The starting design is a nanobody of 126 residues, modelled with its CDR1 and CDR3 loops resting against a leucine-rich repeat domain-containing protein from Eubacterium callanderi.

Target sequence: MLKYIYLPSKIKTIAENAFYFSGVAELKLPESLEIIGDSAFYVCKNLEYVEIPKNVKSIGSHAFKSCSRLKTLVIKNDPEYIGDHIVSENTLIRCYKGSVVDQYCQKSNLNMEYL

Starting nanobody sequence: QVQLVESGGGLVQAGDSLRLSCAASGRIFSFTAFGWFRQALGKEREFVAVIKWGDGSTYYTDSVKGRFTISRDNAKNTVYLQMNSLKPEDTAVYYCARVVLLGGSTFDPDNARYYWGQGTQVTVSS

Predicted starting complex, target first:
């Protein structure tokens, strides 16, 4: 089981399915990251907490879906694209009131809390 | 942050054509979409057309189908609205928008976030 993933500090894209069904538990996304592909962390059952870096412009469909231990996903920025079902219903999204992410959470009836 | 600069509005006669332009500053990603909306005096702002930057796919409101064409020029970072066979009912302020798609790739005017340009007046006299 891969517990740690070290991503290069200059990476811009995490490809579609890149960590699909991985054992990753401790994940720090680099500040350079712009794109999280469709299903990039789909079924990462050991993830508990993720913070989206400020430069991320696209969060793909199902990016963190079926992450059964994912308690909290923090999104402080306004992406330019948010796909379908980026989390499962057990995940709390933390975002700013009035943000793009706030609108996404309201429309999708997701668990959310304001920062 | 992408900024939008609109141009091309004016006063024309029914049956005339106009071309609106919307120059976008900043970096544009393939997943970005742009659209045109319009607002007639005393009415709510309504959707006209949208184009996805990456694949060029388009969607139009029914009242403009066959008369209006949205397009883009990747090299100039510019979105156009070609308006043919104009009618007095097309009189409105036309707004360019950067469209943030929420919930995947299918466009739904009620499930998106919009960042608006300043608007350009189109007046069609009979």
């Amino acid at each position: 089981m891969l517990k740690y993933i070290y991503l290069p500090s200059k990476i811009k894209t995490i490809a579609e399915n890149a960590f699909y069904f991985s054992g990753v538990a401790e994940l720090k996304l680099p500040e350079s990251l712009e794109i999280i592909g469709d299903s990039a962390f789909y079924v990462c059952k050991n993830l508990e907490y993720v913070e989206i870096p400020k430069n991320v412009k696209s969060i793909g469909s199902h990016a963190f879906k079926s992450c059964s231990r994912l308690k909290t996903l923090v999104i402080k920025n306004d992406p330019e694209y948010i796909g379908d079902h980026i989390v499962s219903e057990n995940t709390l999204i933390r975002c700013y009131k009035g943000s793009v992410v706030d609108q996404y959470c309201q429309k999708s009836n997701l668990n959310m809390e304001y920062l | 942050q992408v900024q939008l600069v609109e141009s091309g509005g004016g006063l024309v006669q029914a049956g005339d054509s106009l071309r609106l332009s919307c120059a976008a500053s900043g970096r544009i990603f393939s997943f970005t979409a742009f659209g045109w909306f319009r607002q007639a005096l005393g009415k709510e702002r309504e959707f006209v057309a949208v184009i996805k930057w990456g694949d060029g796919s388009t969607y139009y409101t029914d009242s403009v189908k066959g008369r209006f064409t949205i397009s883009r020029d990747n090299a100039k970072n510019t979105v156009y609205l070609q308006m043919n066979s104009l009618k007095p009912e097309d009189t409105a302020v036309y707004y360019c928008a950067r469209v943030v798609l929420l919930g995947g790739s299918t466009f739904d005017p009620d499930n998106a976030r919009y960042y608006w340009g300043q608007g350009t007046q189109v007046t069609v006299s009979s």

Residues are numbered sequentially along each chain, with no antibody numbering scheme. In CDR1, the binder's Arg27 forms a salt bridge with target Glu34, Phe29 and Phe31 lie against target loops, and Thr32 hydrogen bonds to target Glu80. In CDR3, binder residues 101, 103 and 104 make backbone hydrogen bonds with target Ile82, while Leu102 and residues 111 to 113 meet a helical stretch carrying the target's Val100, Gln103, Tyr104 and Lys107.

Every structure and effect described here is computed, and none has been confirmed by experiment. Each step makes swaps in the working design, meaning the best one so far, and is judged against it.

Following the swaps Leu101 to Phe and Leu102 to Asn, how does the binder compare with the starting design? It is predicted to bind far worse. Leu101 lies against target Tyr81 and bonds through its backbone to Ile82, while Leu102 rests on target Gln103 and Tyr104. The variant cannot be placed reliably, so its new contacts are unknown. Polar Asn may be a poor cover for the tyrosine ring, or Phe may crowd the backbone pairing. Neither swap is kept.

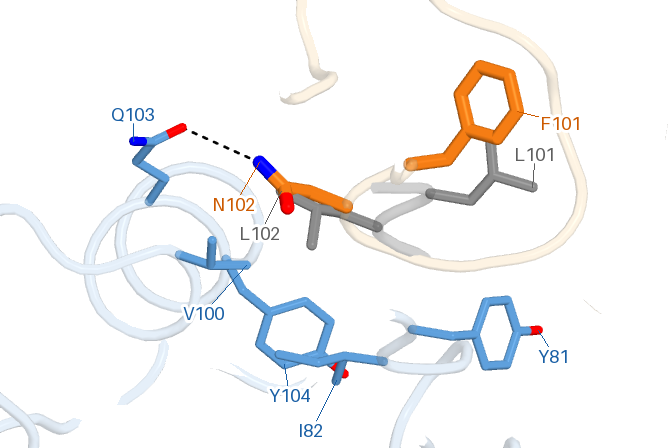
Leu101 to Phe and Leu102 to Asn near target Tyr81, Ile82, Gln103 and Tyr104, with old side chains gray, new ones orange and target residues blue. The close-ups each come from a single predicted structure, whose polar contacts are dashed; some don't hold up in repeat predictions, and the text doesn't count them.

What would you expect if Phe31 to Tyr and Tyr115 to Met were applied? Expect much weaker binding, with no dependable modelled position on the target. The binder's Phe31 nestles among target Ile35, Lys57, Ser58, Glu80 and Tyr81, whereas its Tyr115 only grazes target Asp78 and Val100. That makes position 31 the likelier cause, since a hydroxyl added in a snug site needs both room and a bonding partner, but the pair cannot be separated. The working design stays.

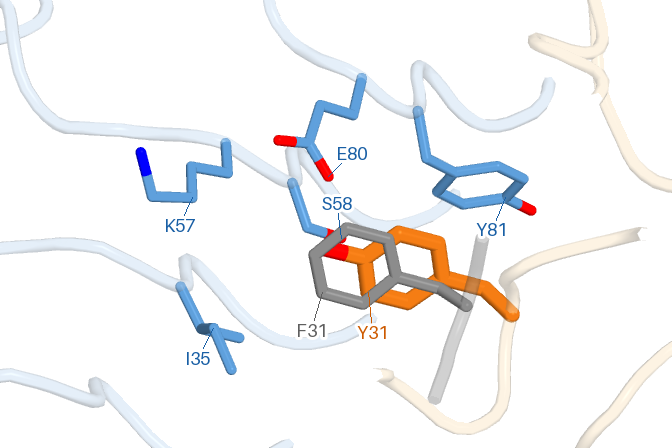
Phe31 to Tyr among target Ile35, Lys57, Ser58, Glu80 and Tyr81.

How would Leu101 to Phe with Arg113 to Thr change the interaction? It is predicted to weaken it, and the binder's placement becomes uncertain. Arg113 stretches across target Val100 and hydrogen bonds to Gln103 and the backbone of Gly98 and Ser99. Thr is probably too short to span that surface. Phe101, beside target Tyr81, may also contribute, and both swaps are dropped.

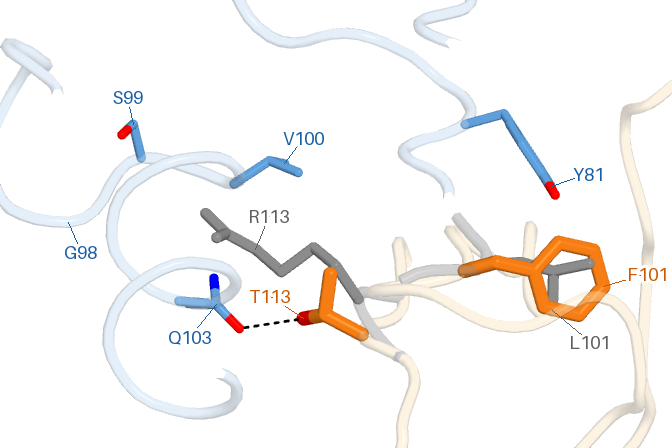
Leu101 to Phe and Arg113 to Thr, with target Tyr81, Gly98, Ser99, Val100 and Gln103.

After Phe31 to Asp and Leu101 to Phe, how does the binder compare with the working design? Its predicted binding is far worse, and no trustworthy arrangement emerges. Asp removes the ring that fills the site between target Ile35 and Tyr81 and would put a negative charge near Glu80, both plausible penalties. Phe101 has now appeared in three losing pairs, which casts suspicion on it without isolating it. Nothing is carried forward.

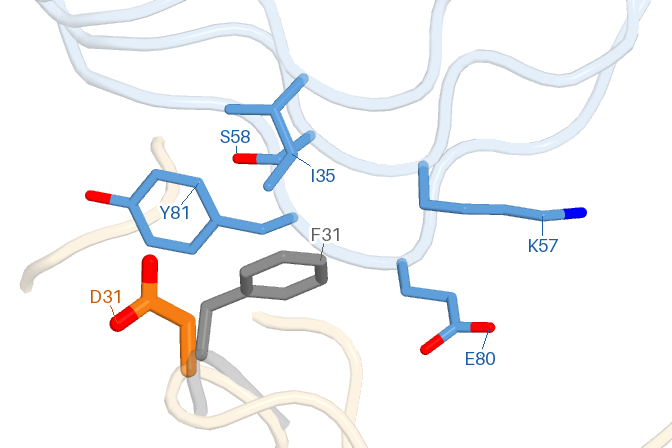
Phe31 to Asp, laid onto the earlier design's pose, with target Ile35, Lys57, Ser58, Glu80 and Tyr81.

What would you expect from Gly103 to His together with Arg113 to Lys? Expect weaker binding, most likely. His103 keeps the backbone bond to target Ile82, adds contact with Tyr104 and Lys107, and hydrogen bonds to Ser108. Lys113 still lies on target Val100 but loses the arginine's bonds to Gly98, Ser99 and Gln103. Keeping the positive charge is evidently not enough in this pair, and the slimmer lysine may cover the helix less well. The added histidine contacts do not yield a better design, so the pair is set aside.

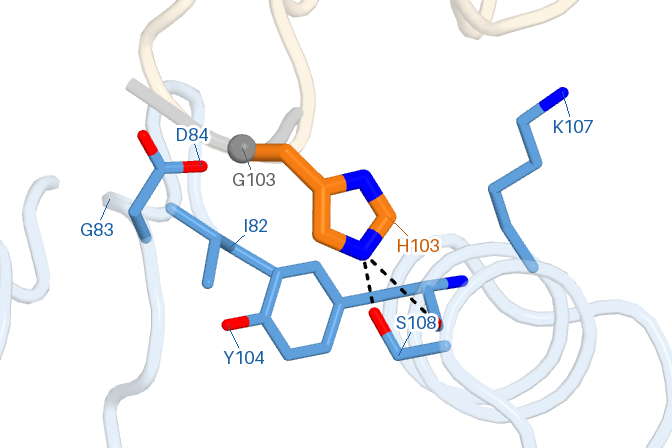
Gly103 to His beside target Ile82, Tyr104, Lys107 and Ser108.

How would Gly103 to Arg and Gly104 to Phe alter the interaction? They are predicted to weaken it greatly, leaving the binder without a settled position. Both glycines bond to the backbone of target Ile82. Glycine permits close approach and backbone angles that other residues resist, so two bulky replacements could distort this turn. His fitted at 103 in the previous model, so the trouble may lie at 104 or in the combination. The glycines stay.

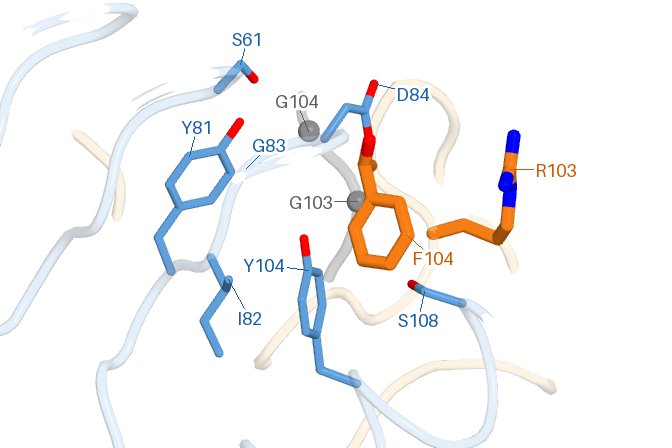
Gly103 to Arg and Gly104 to Phe near target Tyr81, Ile82, Gly83, Asp84 and Tyr104.

With Phe31 to Tyr and Gly103 to Ser, how does the binder fare? It is computed to bind far worse, and its place on the target is unresolved. The swaps touch both the ring site by target Ile35 and Tyr81 and the backbone pairing with Ile82. Tyr31 has now accompanied a large loss with two different partners, suggesting that the site prefers a plain nonpolar ring, though Ser103 may share the blame. The working design is unchanged.

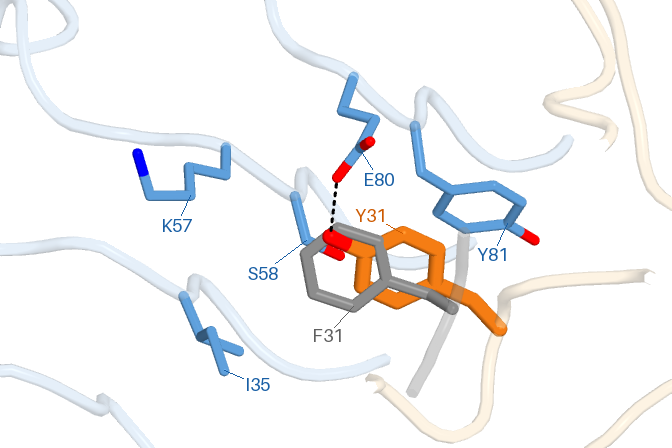
Phe31 to Tyr, shown with target Ile35, Lys57, Ser58, Glu80 and Tyr81.

What should you expect if Ala112 to Gln and Arg113 to Thr are applied? Expect much weaker binding, with no firm model of the complex. Ala112 bonds to target Gln103 through its backbone, which Gln could also do. Thr113 again gives up the long side chain that covers target Val100 and reaches Gly98, making it the more natural suspect. This variant is discarded.

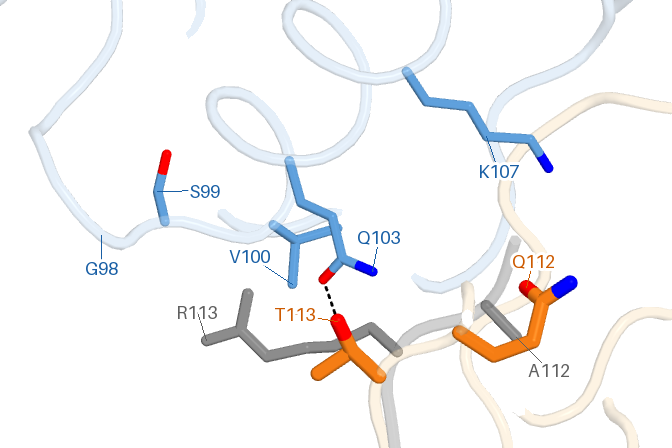
Ala112 to Gln and Arg113 to Thr by target Gly98, Ser99, Val100, Gln103 and Lys107.

How would Arg27 to Lys and Phe29 to Tyr affect the interaction? They likely would not change it, as predicted binding is about the same. Lys27 only brushes target Glu34, giving up the salt bridge, but it also sheds the arginine's closeness to the like-charged target Lys12. Tyr29 keeps the ring's contact with target Lys57 and extends to Glu80. Either this edge of the interface is tolerant or the effects cancel. With no gain, the working design stands.

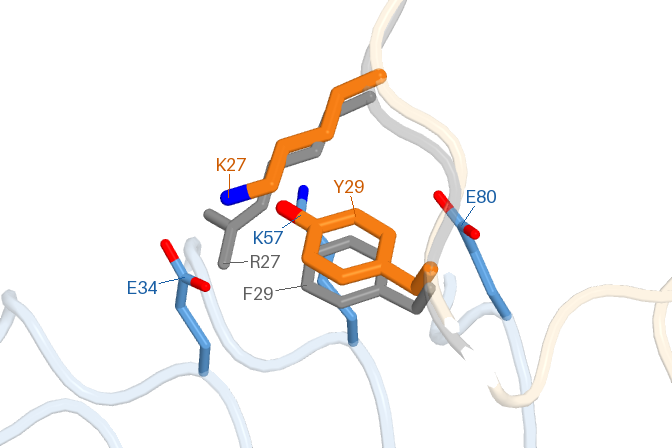
Arg27 to Lys and Phe29 to Tyr next to target Glu34, Lys57 and Glu80.

Following Phe29 to Trp and Arg98 to Leu, where does the binder stand? It is predicted to bind far worse and cannot be positioned with assurance. Trp may be too large for the spot on target Lys57 that accommodates Phe or Tyr. The binder's Arg98 has only slight contact with target Glu80, but Leu removes a positive charge near that acid and might disturb the base of CDR3. Neither swap is retained.

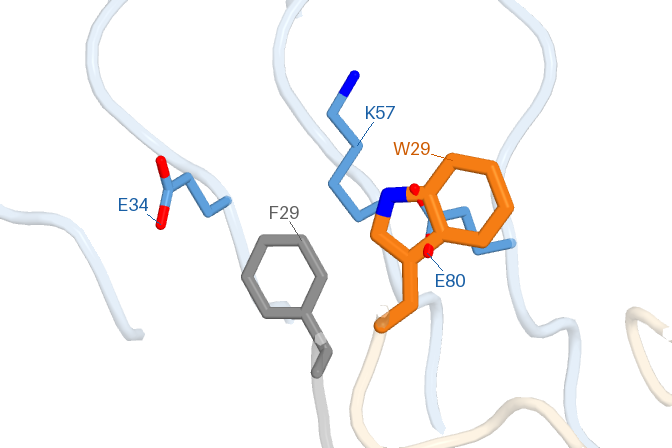
Phe29 to Trp, laid onto the earlier design's pose, with target Glu34, Lys57 and Glu80.

What would you expect of Thr32 to Ser combined with Asp110 to Asn? Expect stronger binding, probably. Ser32 loses the threonine's hydrogen bond to target Glu80 and hardly reaches it, while the binder's Arg98 now forms a salt bridge with that glutamate. Position 110 has no steady target contact as either Asp or Asn. A smaller residue at 32 may let Arg98 approach, or removing a negative charge may help indirectly, so neither swap earns the credit alone. Both enter the working design.

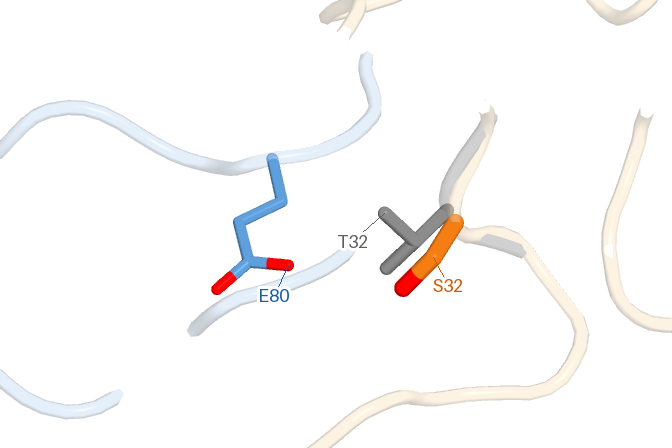
Thr32 to Ser beside target Glu80.

How would Asn111 to His and Tyr115 to Trp change the interaction? They are expected to weaken it greatly. His111 lies on target Lys107 as Asn did, and Trp115 skims target Val100 but no longer Asp78. The larger changes are elsewhere: binder residues 112 and 113 lose their hydrogen bonds to target Gln103, and Leu102 leaves target Ile82 while gaining a backbone bond to Lys107. The bigger side chains seem to shift CDR3 on the helix. Both are rejected.

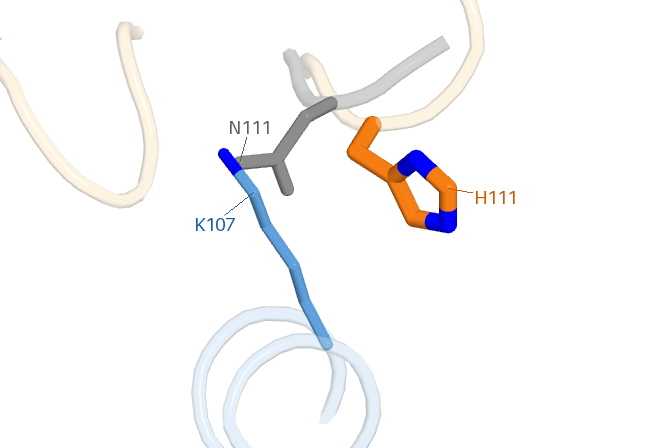
Asn111 to His against target Lys107.

After Ala112 to Gln and Arg113 to Tyr, how does the binder compare with the working design? It is predicted to bind better. Gln112 preserves the backbone bond to target Gln103. Tyr113 keeps a hydrogen bond to the backbone of target Gly98 and lies across Val100 and Gln103, although the arginine's bonds to Ser99 and Gln103 disappear, as does the bond from binder Gly104 to target Ile82. Alongside the losses with Thr and Lys, this suggests that position 113 rewards a long side chain with a broad, flat face and does not need a charge. Both swaps are carried forward.

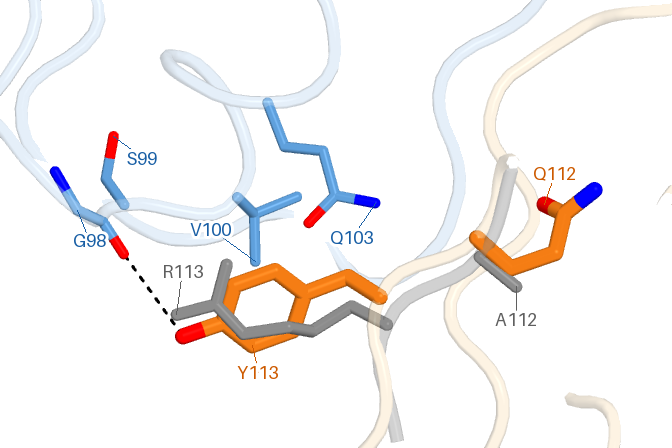
Ala112 to Gln and Arg113 to Tyr with target Gly98, Ser99, Val100 and Gln103.

What would you expect if the binder's Val100 to Leu and Leu102 to Ser were applied? Expect much weaker binding, and a complex too uncertain to read. Binder Val100 sits against target Glu80, where a longer branch may not fit. Ser102 would uncover the patch of target Ile82, Gln103 and Tyr104 that Leu covers, echoing the earlier loss with polar Asn. The working design keeps its Val and Leu.

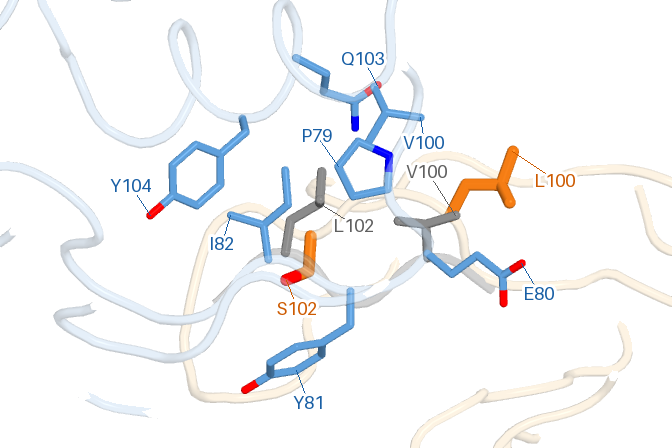
Binder Val100 to Leu and Leu102 to Ser, laid onto the earlier design's pose, with target Glu80, Ile82, Gln103 and Tyr104.

How would Leu102 to Phe and Gln112 to Ala change the interaction? They are predicted to strengthen it. Phe102 retains contact with target Ile82, Gln103 and Tyr104 and spreads onto Val100 and Lys107. The backbone bond from position 112 moves from target Gln103 to Lys107, and the binder's Val100 now meets the target's Val100. Binder Asn111 leaves target Lys107 and Tyr113 loses its bond to Gly98, while Arg27 is no longer close to target Lys12. Fuller nonpolar coverage by the ring is a plausible explanation, though the return to Ala may matter too. This becomes the working design.

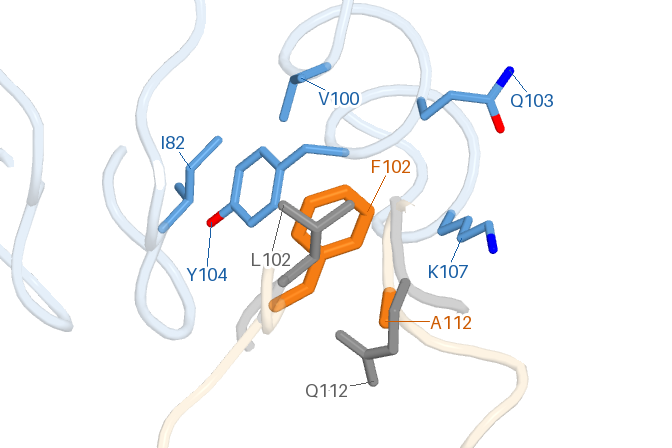
Leu102 to Phe and Gln112 to Ala against target Ile82, Val100, Gln103, Tyr104 and Lys107.

That design is the best overall, with a confidently modelled interface and far better predicted binding than the start. Its net swaps are Thr32 to Ser, Leu102 to Phe, Asp110 to Asn and Arg113 to Tyr.

Final nanobody sequence: QVQLVESGGGLVQAGDSLRLSCAASGRIFSFSAFGWFRQALGKEREFVAVIKWGDGSTYYTDSVKGRFTISRDNAKNTVYLQMNSLKPEDTAVYYCARVVLFGGSTFDPNNAYYYWGQGTQVTVSS

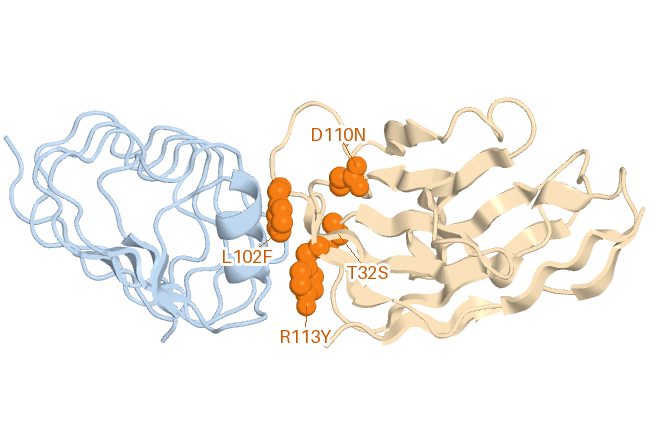
The whole final complex, with the target pale blue, the binder pale orange and the side chains that differ from the start as orange spheres.

Since every swap came with a partner, the preferences at single positions remain inferences. On the target's loops, the predictions favor Phe at binder position 31, Val100 and Leu101 along target Glu80 and Tyr81, and a glycine turn at 103 and 104 that preserves backbone pairing with Ile82. They also favor Arg98 bridging to target Glu80, seen with Ser32 and Asn110. The edge near target Glu34 and Lys57 tolerates Lys27 with Tyr29.

On the target's helical face, the predictions favor broad aromatic side chains: Phe102 over Ile82, Val100 and Tyr104, and Tyr113 over Val100 and Gln103. Position 112 bonds through its backbone and accepts Ala or Gln. They count against small polar residues at 102, Thr or Lys at 113, Tyr or Asp at 31, and added bulk at 100, 101, 103 and 104, as well as the pairings of Trp29 with Leu98 and His111 with Trp115.